Target, phage-associated protein from Alphaproteobacteria (possibly one domain of it): MTRAIDVAKILHLNGGELIGKTRLQKSFYFLEKFGLGFGFDFQYHHYGPYSEELATAIQDAIALGLVKQEKRVGSQAQPYSAFKLMTDVKDEPNDAARSKVLKMLAGHDAITLELAATADFLEVAGYDDPWAETVVRKASKASAERILKAKALLSDLAA
Starting binder, a nanobody numbered sequentially along the chain: QVQLVESGGGLAQAGGSLRLSCAASGRNPIIVAMAWFRQPPGKEREFVAAGVSLIGSIYYADSVKGRFTISRDNAKNTVYLQMNSLKPEDTAVYYCAASHTFVTDDESNYNYWGQGTQVTVSS

Co-folded model of the target and the binder:
């Protein structure tokens, strides 16, 4: 219940909707960096930093009716999930700060979030060249343009 | 891979001012908090001030509130400590510190440290 309510909180602060599992995971990843998270633990998976606890929490929120998952189709006929808030959410002292982080992330697409989170995680894990390692691990996603956008995101978050 | 370089230390008279700078270089990770600590002669290192990026939270040790101001120049990746109304008790080596997670006054949670800059305040 508490974990499911935490997911509902972030959907609320994101305008009542959040698009895609990657954005969900990386939004919580970056919130933890600012001390604004809910204690979800992140480990490296094939898709970069990932929390199994968060994956469970969103499924619990759906099962409890706090969140509705909708399947949608993108511009290239590619399916994606949209998560919609279905419950009222109480205001808490940290919510203004959480909203600032979420607003910054909203200006970037999900691939940019994934690349930025991957590079940040690898840097924290002690890799000598986190961006080179990110390119190796994410080769199909890591065009030069996308790497520049991911670097810009990390720079903006550090501002 | 973050490198921190302090500057701006030196000698001041009691009641005077100094401005310390800390330039951060390196590519990543996200640095979410930058802080100043100081080590007075013969004493343990103590917290002075911290700022959290993006969200803008600022924290000061009680002993410096109203006299010291922390600020940032994001374009230069530089944090400043403006020290006004200096007292002989402010004499210390001042260290810049940075963290890739949110912290306030606990030095054990800062991941990166500068070499320090001496501030000496004469009576």
């Amino acid at each position: 219940m508490t974990r499911a309510i935490d997911v509902a909180k972030i959907l609320h602060l994101n305008g009542g909707e959040l698009i895609g599992k990657t954005r969900l995971q990386k939004s919580f990843y970056f919130l933890e960096k600012f001390g604004l998270g809910f204690g979800f633990d992140f480990q490296y998976h094939h898709y970069g930093p990932y929390s199994e606890e968060l994956a469970t929490a969103i499924q619990d929120a759906i099962a409890l009716g706090l969140v509705k998952q909708e399947k949608r189709v993108g511009s290239q006929a590619q399916p994606y999930s949209a998560f919609k808030l279905m419950t009222d959410v109480k205001d808490e002292p940290n919510d203004a700060a959480r909203s600032k982080v979420l607003k910054m992330l909203a200006g970037h697409d999900a691939i940019t979030l994934e690349l930025a989170a991957t590079a940040d995680f690898l840097e924290v894990a002690g890799y000598d060249d986190p961006w080179a390692e990110t390119v190796v691990r994410k080769a199909s996603k890591a065009s030069a343009e996308r790497i520049l956008k991911a670097k810009a995101l990390l720079s903006d978050l550090a501002a | 891979q973050v490198q921190l370089v302090e500057s701006g230390g030196g000698l001041a008279q009691a009641g005077g001012s100094l401005r310390l700078s800390c330039a951060a270089s390196g590519r990543n990770p996200i640095i979410v908090a930058m802080a100043w600590f100081r080590q007075p002669p013969g004493k343990e290192r103590e917290f002075v001030a911290a700022g959290v990026s993006l969200i803008g939270s600022i924290y000061y040790a009680d002993s410096v509130k109203g006299r010291f101001t922390i600020s940032r120049d994001n374009a230069k990746n530089t944090v400043y400590l403006q020290m006004n109304s200096l007292k002989p008790e402010d004499t210390a080596v001042y260290y810049c510190a940075a963290s890739h997670t949110f912290v306030t006054d606990d030095e054990s949670n800062y991941n990166y440290w500068g070499q320090g800059t001496q501030v000496t305040v004469s009576s």
All structures and outcomes here are computed: each verdict is a predicted change in binding, and none was measured.

The first round combined R27L/H100D/F102H. The effect on target engagement was a large predicted reduction relative to the parent sequence, meaning the best design so far. R27 lies in CDR1, where it only grazed the target's D129. H100 and F102 lie in CDR3. The backbone of H100 hydrogen-bonded to the target's K33 and its side chain packed on V124, while F102 paired backbone to backbone with K33 and covered F34 and G35. The variant gave no reliably placed complex, so its contacts cannot say which change did the harm.

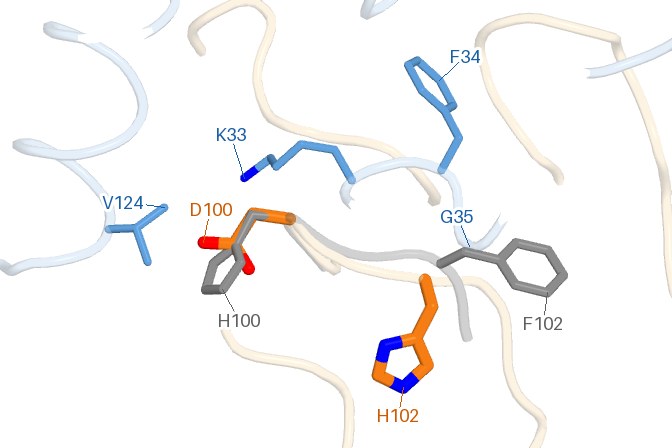
F102H and H100D near target residues K33, F34, G35 and V124, with the variant laid onto the earlier design's pose; old side chains are gray, new ones orange and target residues blue. The close-ups each come from a single predicted structure, whose polar contacts are dashed; the text follows the consensus of the predictions, so the two can differ.

The next round tested N28W/I55E/F102Y. Its effect on binding, judged against the parent sequence, was again a large predicted reduction. N28, in CDR1, had made only slight contact with the target's E123 and L154. I55, in CDR2, packed on L36 and A97, and its backbone hydrogen-bonded to K100. F102 held its place against K33, F34 and G35. No trustworthy pose emerged for the variant. One plausible contributor was I55E, which would put a negative charge beside the nonpolar L36 and A97, but the round did not isolate it.

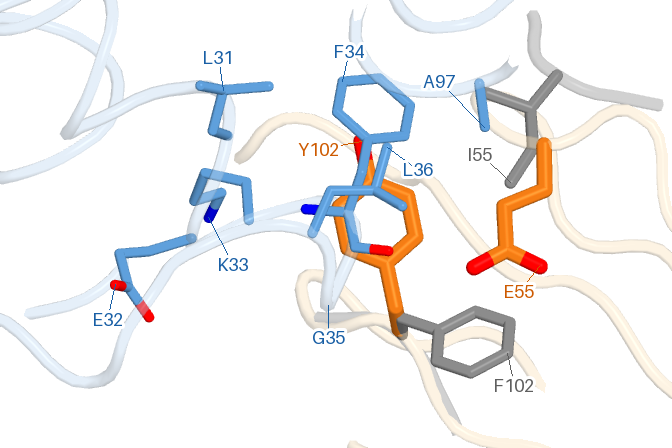
F102Y and I55E near target residues L31, E32, K33, F34, G35, L36 and A97, with the variant laid onto the earlier design's pose.

L54F/T101R came next, and binding was predicted to improve greatly over the parent sequence, so both mutations were carried forward. L54, in CDR2, had packed on the target's F34, V101 and L157 and shared a backbone pairing with A159. F54 kept all of this, added packing on K100 and M104, and gained a backbone hydrogen bond to K100. In CDR3, residue 101 touched K33 only lightly both before and after, and I55 lost its packing on A97. The larger aromatic ring probably helped by covering more nonpolar surface, though the two mutations were not tested apart.

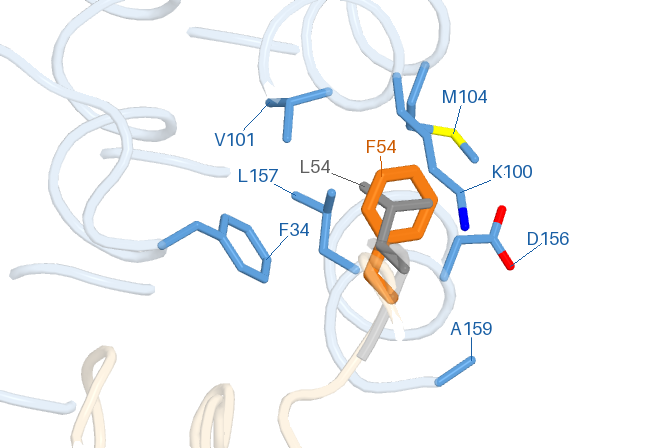
L54F near target residues F34, K100, V101, M104, D156, L157 and A159.

In the round with P29F/I55L, the variant was predicted to bind the target much less tightly than the parent sequence. P29, in CDR1, had packed only on the target's E123. F29 packed on A119, D120, E123, P130, W131 and L154. In CDR2, I55 had brushed several residues, and L55 packed on L36. The contacts do not explain the result, since the visible packing grew while the predicted binding fell.

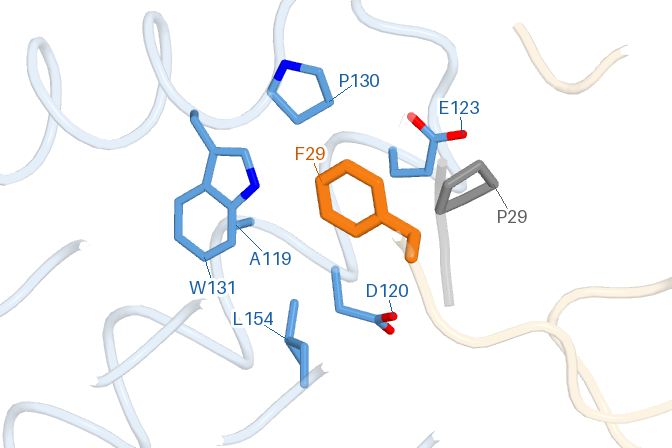
P29F near target residues A119, D120, E123, P130, W131 and L154.

With S53N/F102L adopted, the binder was predicted to bind the target more loosely. The side chain of S53, in CDR2, had hydrogen-bonded to the backbone of the target's L157 and packed on A158; N53 kept only the packing. L102, in CDR3, reproduced F102's listed contacts, namely the backbone pairing with K33 and the packing on F34 and G35. The lost hydrogen bond is the likelier cause, but the pair was not separated.

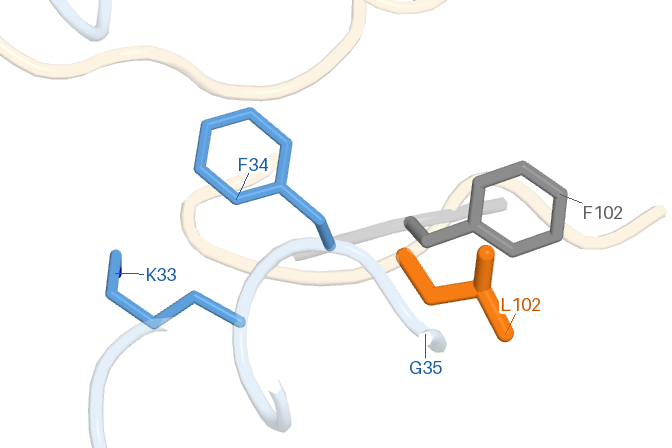
F102L near target residues K33, F34 and G35.

R27K/V32I/S53M followed, and target engagement was predicted to be reduced relative to the parent sequence. In CDR1, R27 had lightly touched the target's E123, D128 and P130, whereas K27 reached only D129, just as lightly. I32 packed on K33 and F34 as V32 had. In CDR2, M53 still packed on A158 but lost the side-chain hydrogen bond to the backbone of L157. Methionine is a poor hydrogen-bonding partner, which may account for part of the loss.

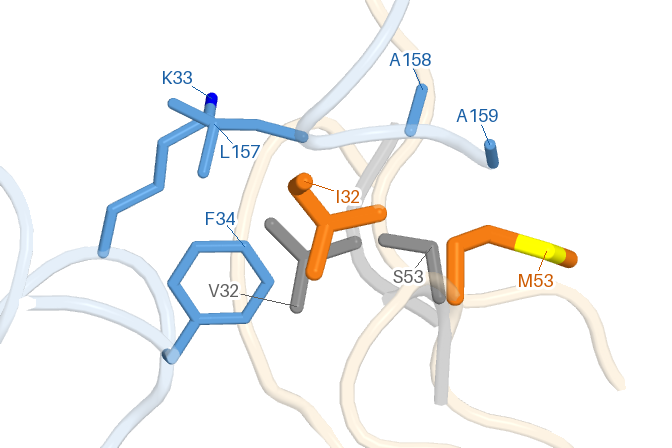
S53M and V32I near target residues K33, F34, L157, A158 and A159.

A single mutation, F54W, was tried next. Its effect on binding, judged against the parent sequence, was a large predicted reduction. W54 packed on the same target residues as F54: F34, K100, V101, M104 and L157. Its side chain gained a hydrogen bond to the backbone of L157, but the backbone bonds to K100 and A159 disappeared. Nearby, S53 lost both its hydrogen bond to L157 and its packing on A158, and I30 lost its packing on D120. Tryptophan's extra size probably disturbed the surrounding fit.

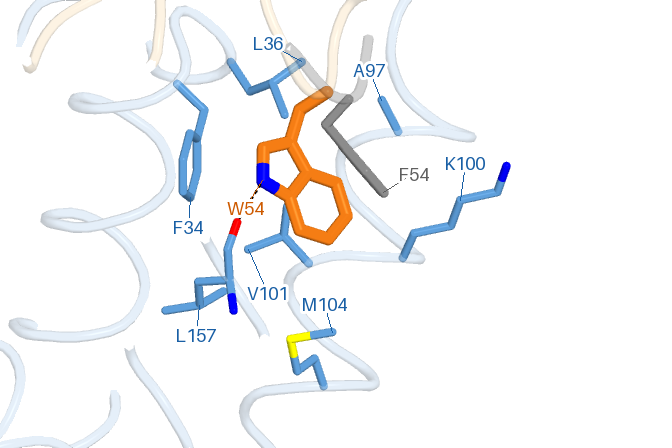
F54W near target residues F34, L36, A97, K100, V101, M104 and L157, with the old binder laid onto the new pose.

For R101H/F102S, both in CDR3, binding was predicted to deteriorate versus the parent sequence. H101 made only light contact with the target's E32 and K33, much as R101 had with K33. S102 kept the backbone pairing with K33 and added a side-chain hydrogen bond to the backbone of F34, but it no longer packed on G35. R27 gained packing on D128. Serine's small side chain, which covers less surface than phenylalanine's, may have cost more than the new hydrogen bond returned.

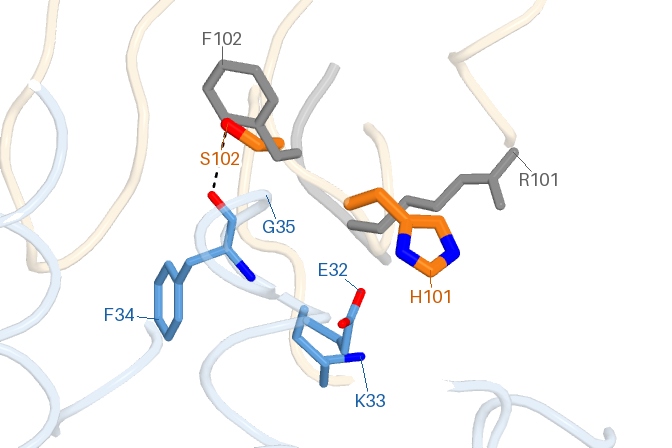
F102S and R101H near target residues E32, K33, F34 and G35.

In the V52P/R101P round, the variant was predicted to bind the target much less tightly than the parent sequence. V52, in CDR2, had lightly touched the target's F34, and R101, in CDR3, had lightly touched K33. The modelled complex was too uncertain to show what replaced those contacts. Proline restricts the backbone, so either substitution may have upset the shape of its loop.

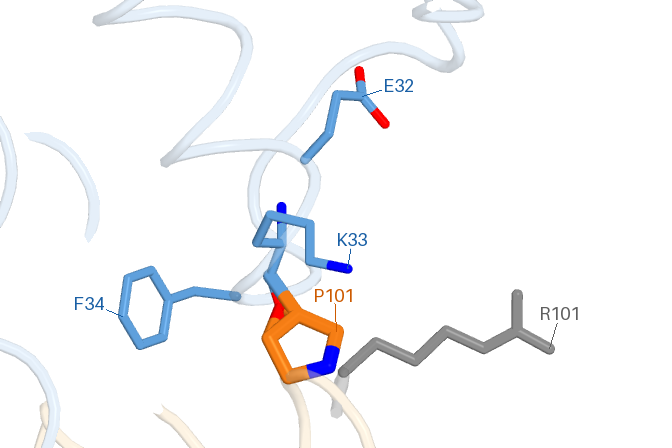
R101P near target residues E32, K33 and F34.

With V32P/S53T/F102M adopted, the binder was predicted to bind the target far more loosely. V32, in CDR1, had packed on the target's K33 and F34. S53 had bonded to the backbone of L157, and F102 had paired with K33 and packed on F34 and G35. The variant had no dependable pose, so its contacts cannot divide the blame among three substitutions.

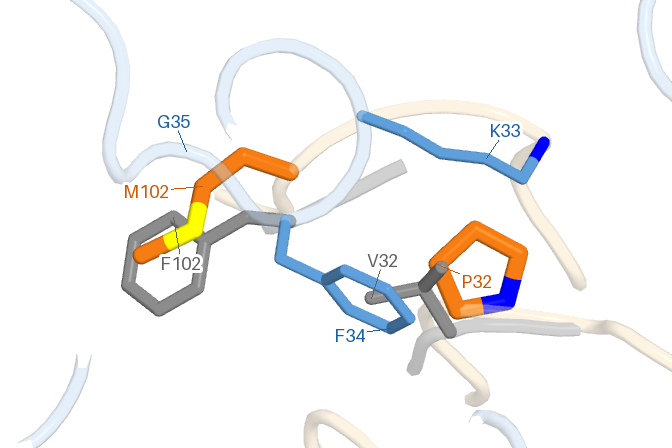
F102M and V32P near target residues K33, F34 and G35.

S53A/I55L/F102S was predicted to reduce target engagement relative to the parent sequence. A53 still packed on the target's A158 but lost the hydrogen bond to the backbone of L157. L55 packed on F34 and K100, where I55 had made only light contacts. S102 kept its backbone pairing with K33 and its packing on F34, but not that on G35. Alanine has no hydroxyl with which to replace serine's bond, a probable but unisolated part of the loss.

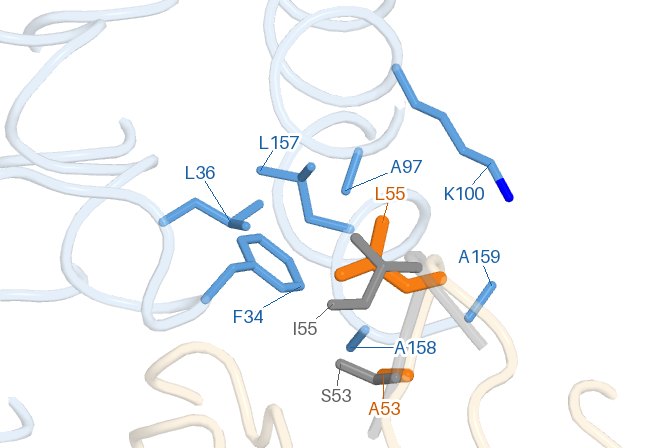
I55L and S53A near target residues F34, L36, A97, K100, L157, A158 and A159.

The effect of R27H on binding, judged against the parent sequence, was predicted to be neutral, and the parent was kept. In CDR1, R27 had lightly touched the target's E123, D128 and P130; H27 still touched E123 and D128. With such slight contacts on either side, little probably depended on this side chain in that pose.

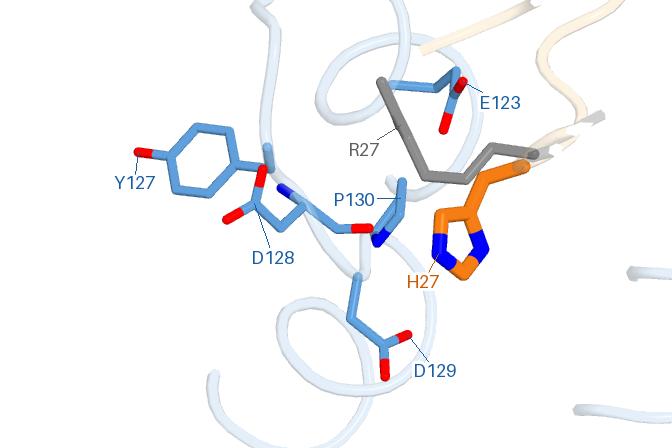
R27H near target residues E123, Y127, D128, D129 and P130.

I30S/S99A/F102Y was the next combination, and binding was predicted to improve over the parent sequence; all three mutations were carried forward. I30, in CDR1, had packed on the target's K33, D120, L157 and A158. S30 instead hydrogen-bonded to D120, bonded to K33 through its backbone and packed on E123. Its neighbor N28 gained a hydrogen bond to E123 and packing there, while P29 moved its packing from E123 to L154. In CDR3, residue 99 had no steady target contact in either form, and Y102 retained the backbone pairing with K33 while losing the packing on F34 and G35. N74, in the framework, lost its packing on A159. A polar serine plausibly suits this charged patch better than isoleucine, but the gain belongs to the set.

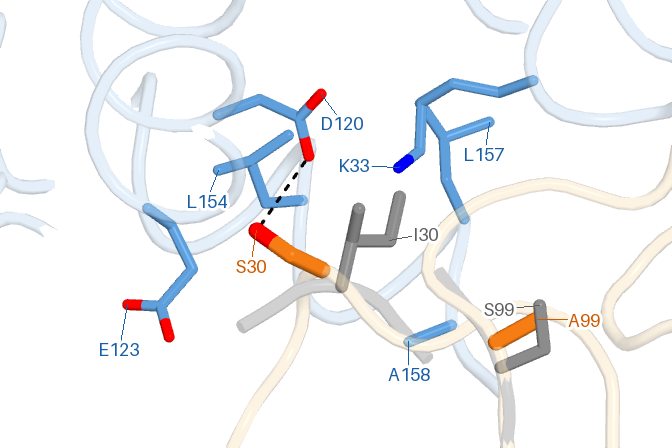
I30S and S99A near target residues K33, D120, E123, L154, L157 and A158.

For H100W/Y112H, both in CDR3, the variant was predicted to bind the target much less tightly than the parent sequence. W100 still packed on the target's V124, but the backbone hydrogen bond from position 100 to K33 was lost. R101 stopped packing on K33, and H112 lost Y112's faint contact with E123. Tryptophan's bulk may have pushed this part of the loop away from K33.

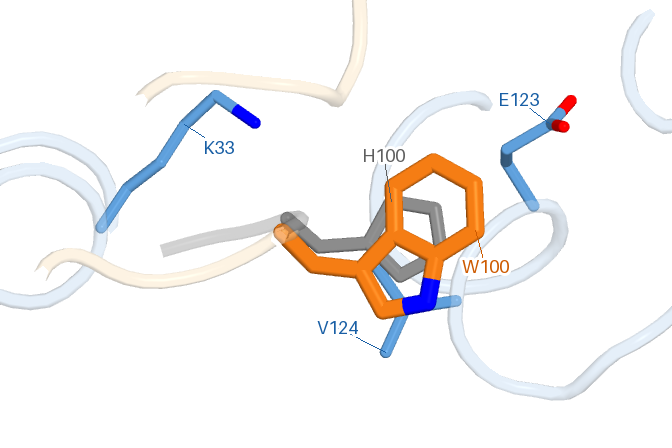
H100W near target residues K33, E123 and V124.

With V32F/S53T adopted, the binder was predicted to bind the target far more loosely. F32 packed on the target's K33 and A158 but gave up F34. T53 exchanged the bond to L157 for two hydrogen bonds with A159, one through its backbone and one through its side chain. New contacts appeared from R27 to D129, F54 to A159 and N74 to the backbone of S155. Against these, P29 lost L154, S30 lost its bond to D120, and F54 lost its backbone bond to K100. Phenylalanine may simply have been too large at position 32, though S53T could share the blame.

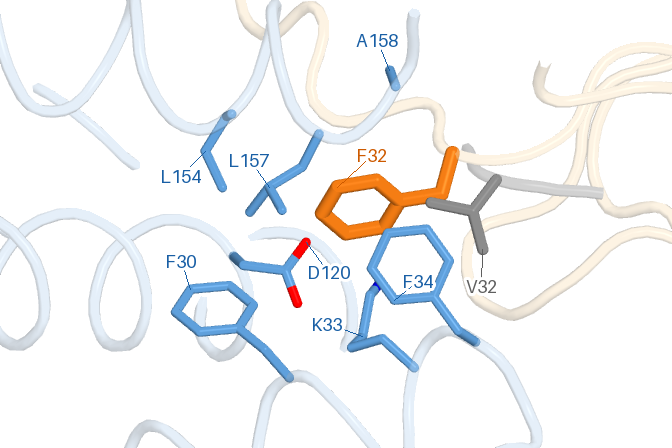
V32F near target residues F30, K33, F34, D120, L154, L157 and A158.

P29F was then tested by itself, and its effect on target engagement was a predicted improvement relative to the parent sequence, so it was carried forward. P29 had packed only on the target's L154; F29 packed on E123, P130, W131 and L154. R27 now formed a salt bridge with E123 and side-chain hydrogen bonds to the backbones of Y127 and D128. In exchange, N28 lost its contacts with E123, and S30 lost its bond to D120. The broad aromatic packing probably outweighed those losses. The same substitution had appeared in a losing pair with I55L, but the parent sequence had also changed since then, so the contrast does not settle the cause.

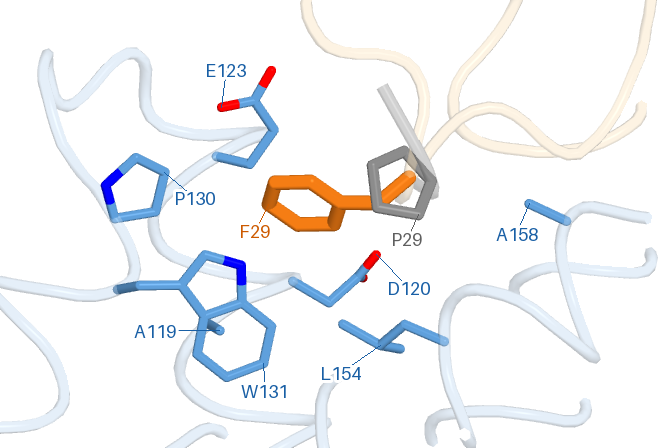
P29F near target residues A119, D120, E123, P130, W131, L154 and A158.

The overall best design carries P29F, I30S, L54F, S99A, T101R and F102Y, and is predicted to bind far better than the starting binder: QVQLVESGGGLAQAGGSLRLSCAASGRNFSIVAMAWFRQPPGKEREFVAAGVSFIGSIYYADSVKGRFTISRDNAKNTVYLQMNSLKPEDTAVYYCAAAHRYVTDDESNYNYWGQGTQVTVSS

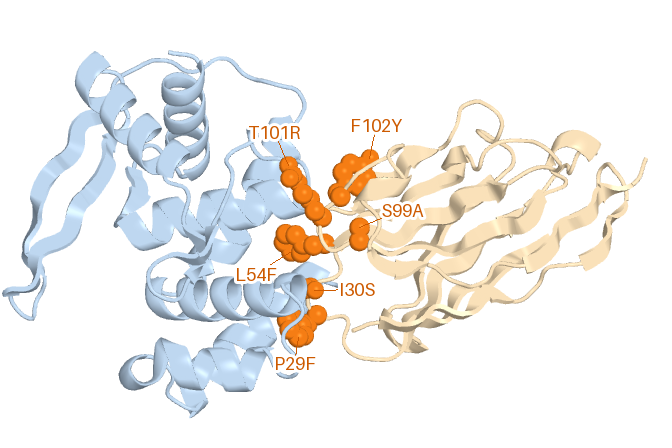
The whole complex, with the target in pale blue, the binder in pale orange and the side chains that differ from the start as orange spheres.

The predictions favor a binder that fills the target's nonpolar surfaces without disturbing the hydrogen bonds around them. Position 54 is the clearest case: phenylalanine covers F34, K100, V101, M104 and L157, while tryptophan, tested alone, was much worse. Phenylalanine at 29 suits the surface formed by E123, P130, W131 and L154, at least in the later parent sequence.

Position 53 favors serine, whose side chain bonds to the backbone of L157. Asparagine, methionine, alanine and threonine all appeared in losing combinations, though never alone. Valine at 32 and isoleucine at 55 are also the safer choices, with the same caution: every substitution tried there lost in company.

In CDR3, H100 is worth keeping for its backbone bond to K33 and its packing on V124, since aspartate and tryptophan there both appeared in variants predicted to be much worse. Tyrosine at 102 belongs to the best design, but it also appeared in a failed combination, so its own value is unproven. R101 forms a salt bridge with the target's E32 in the final model, and serine at 30 sits well beside K33 and E123; neither was isolated. Arginine at 27 pairs with E123 in the final model, although histidine did equally well in an earlier one.

What to avoid, on these predictions, is excess bulk at 54 and, more tentatively, at 32 and 100; an acidic residue at 55; and proline at 32, 52 or 101.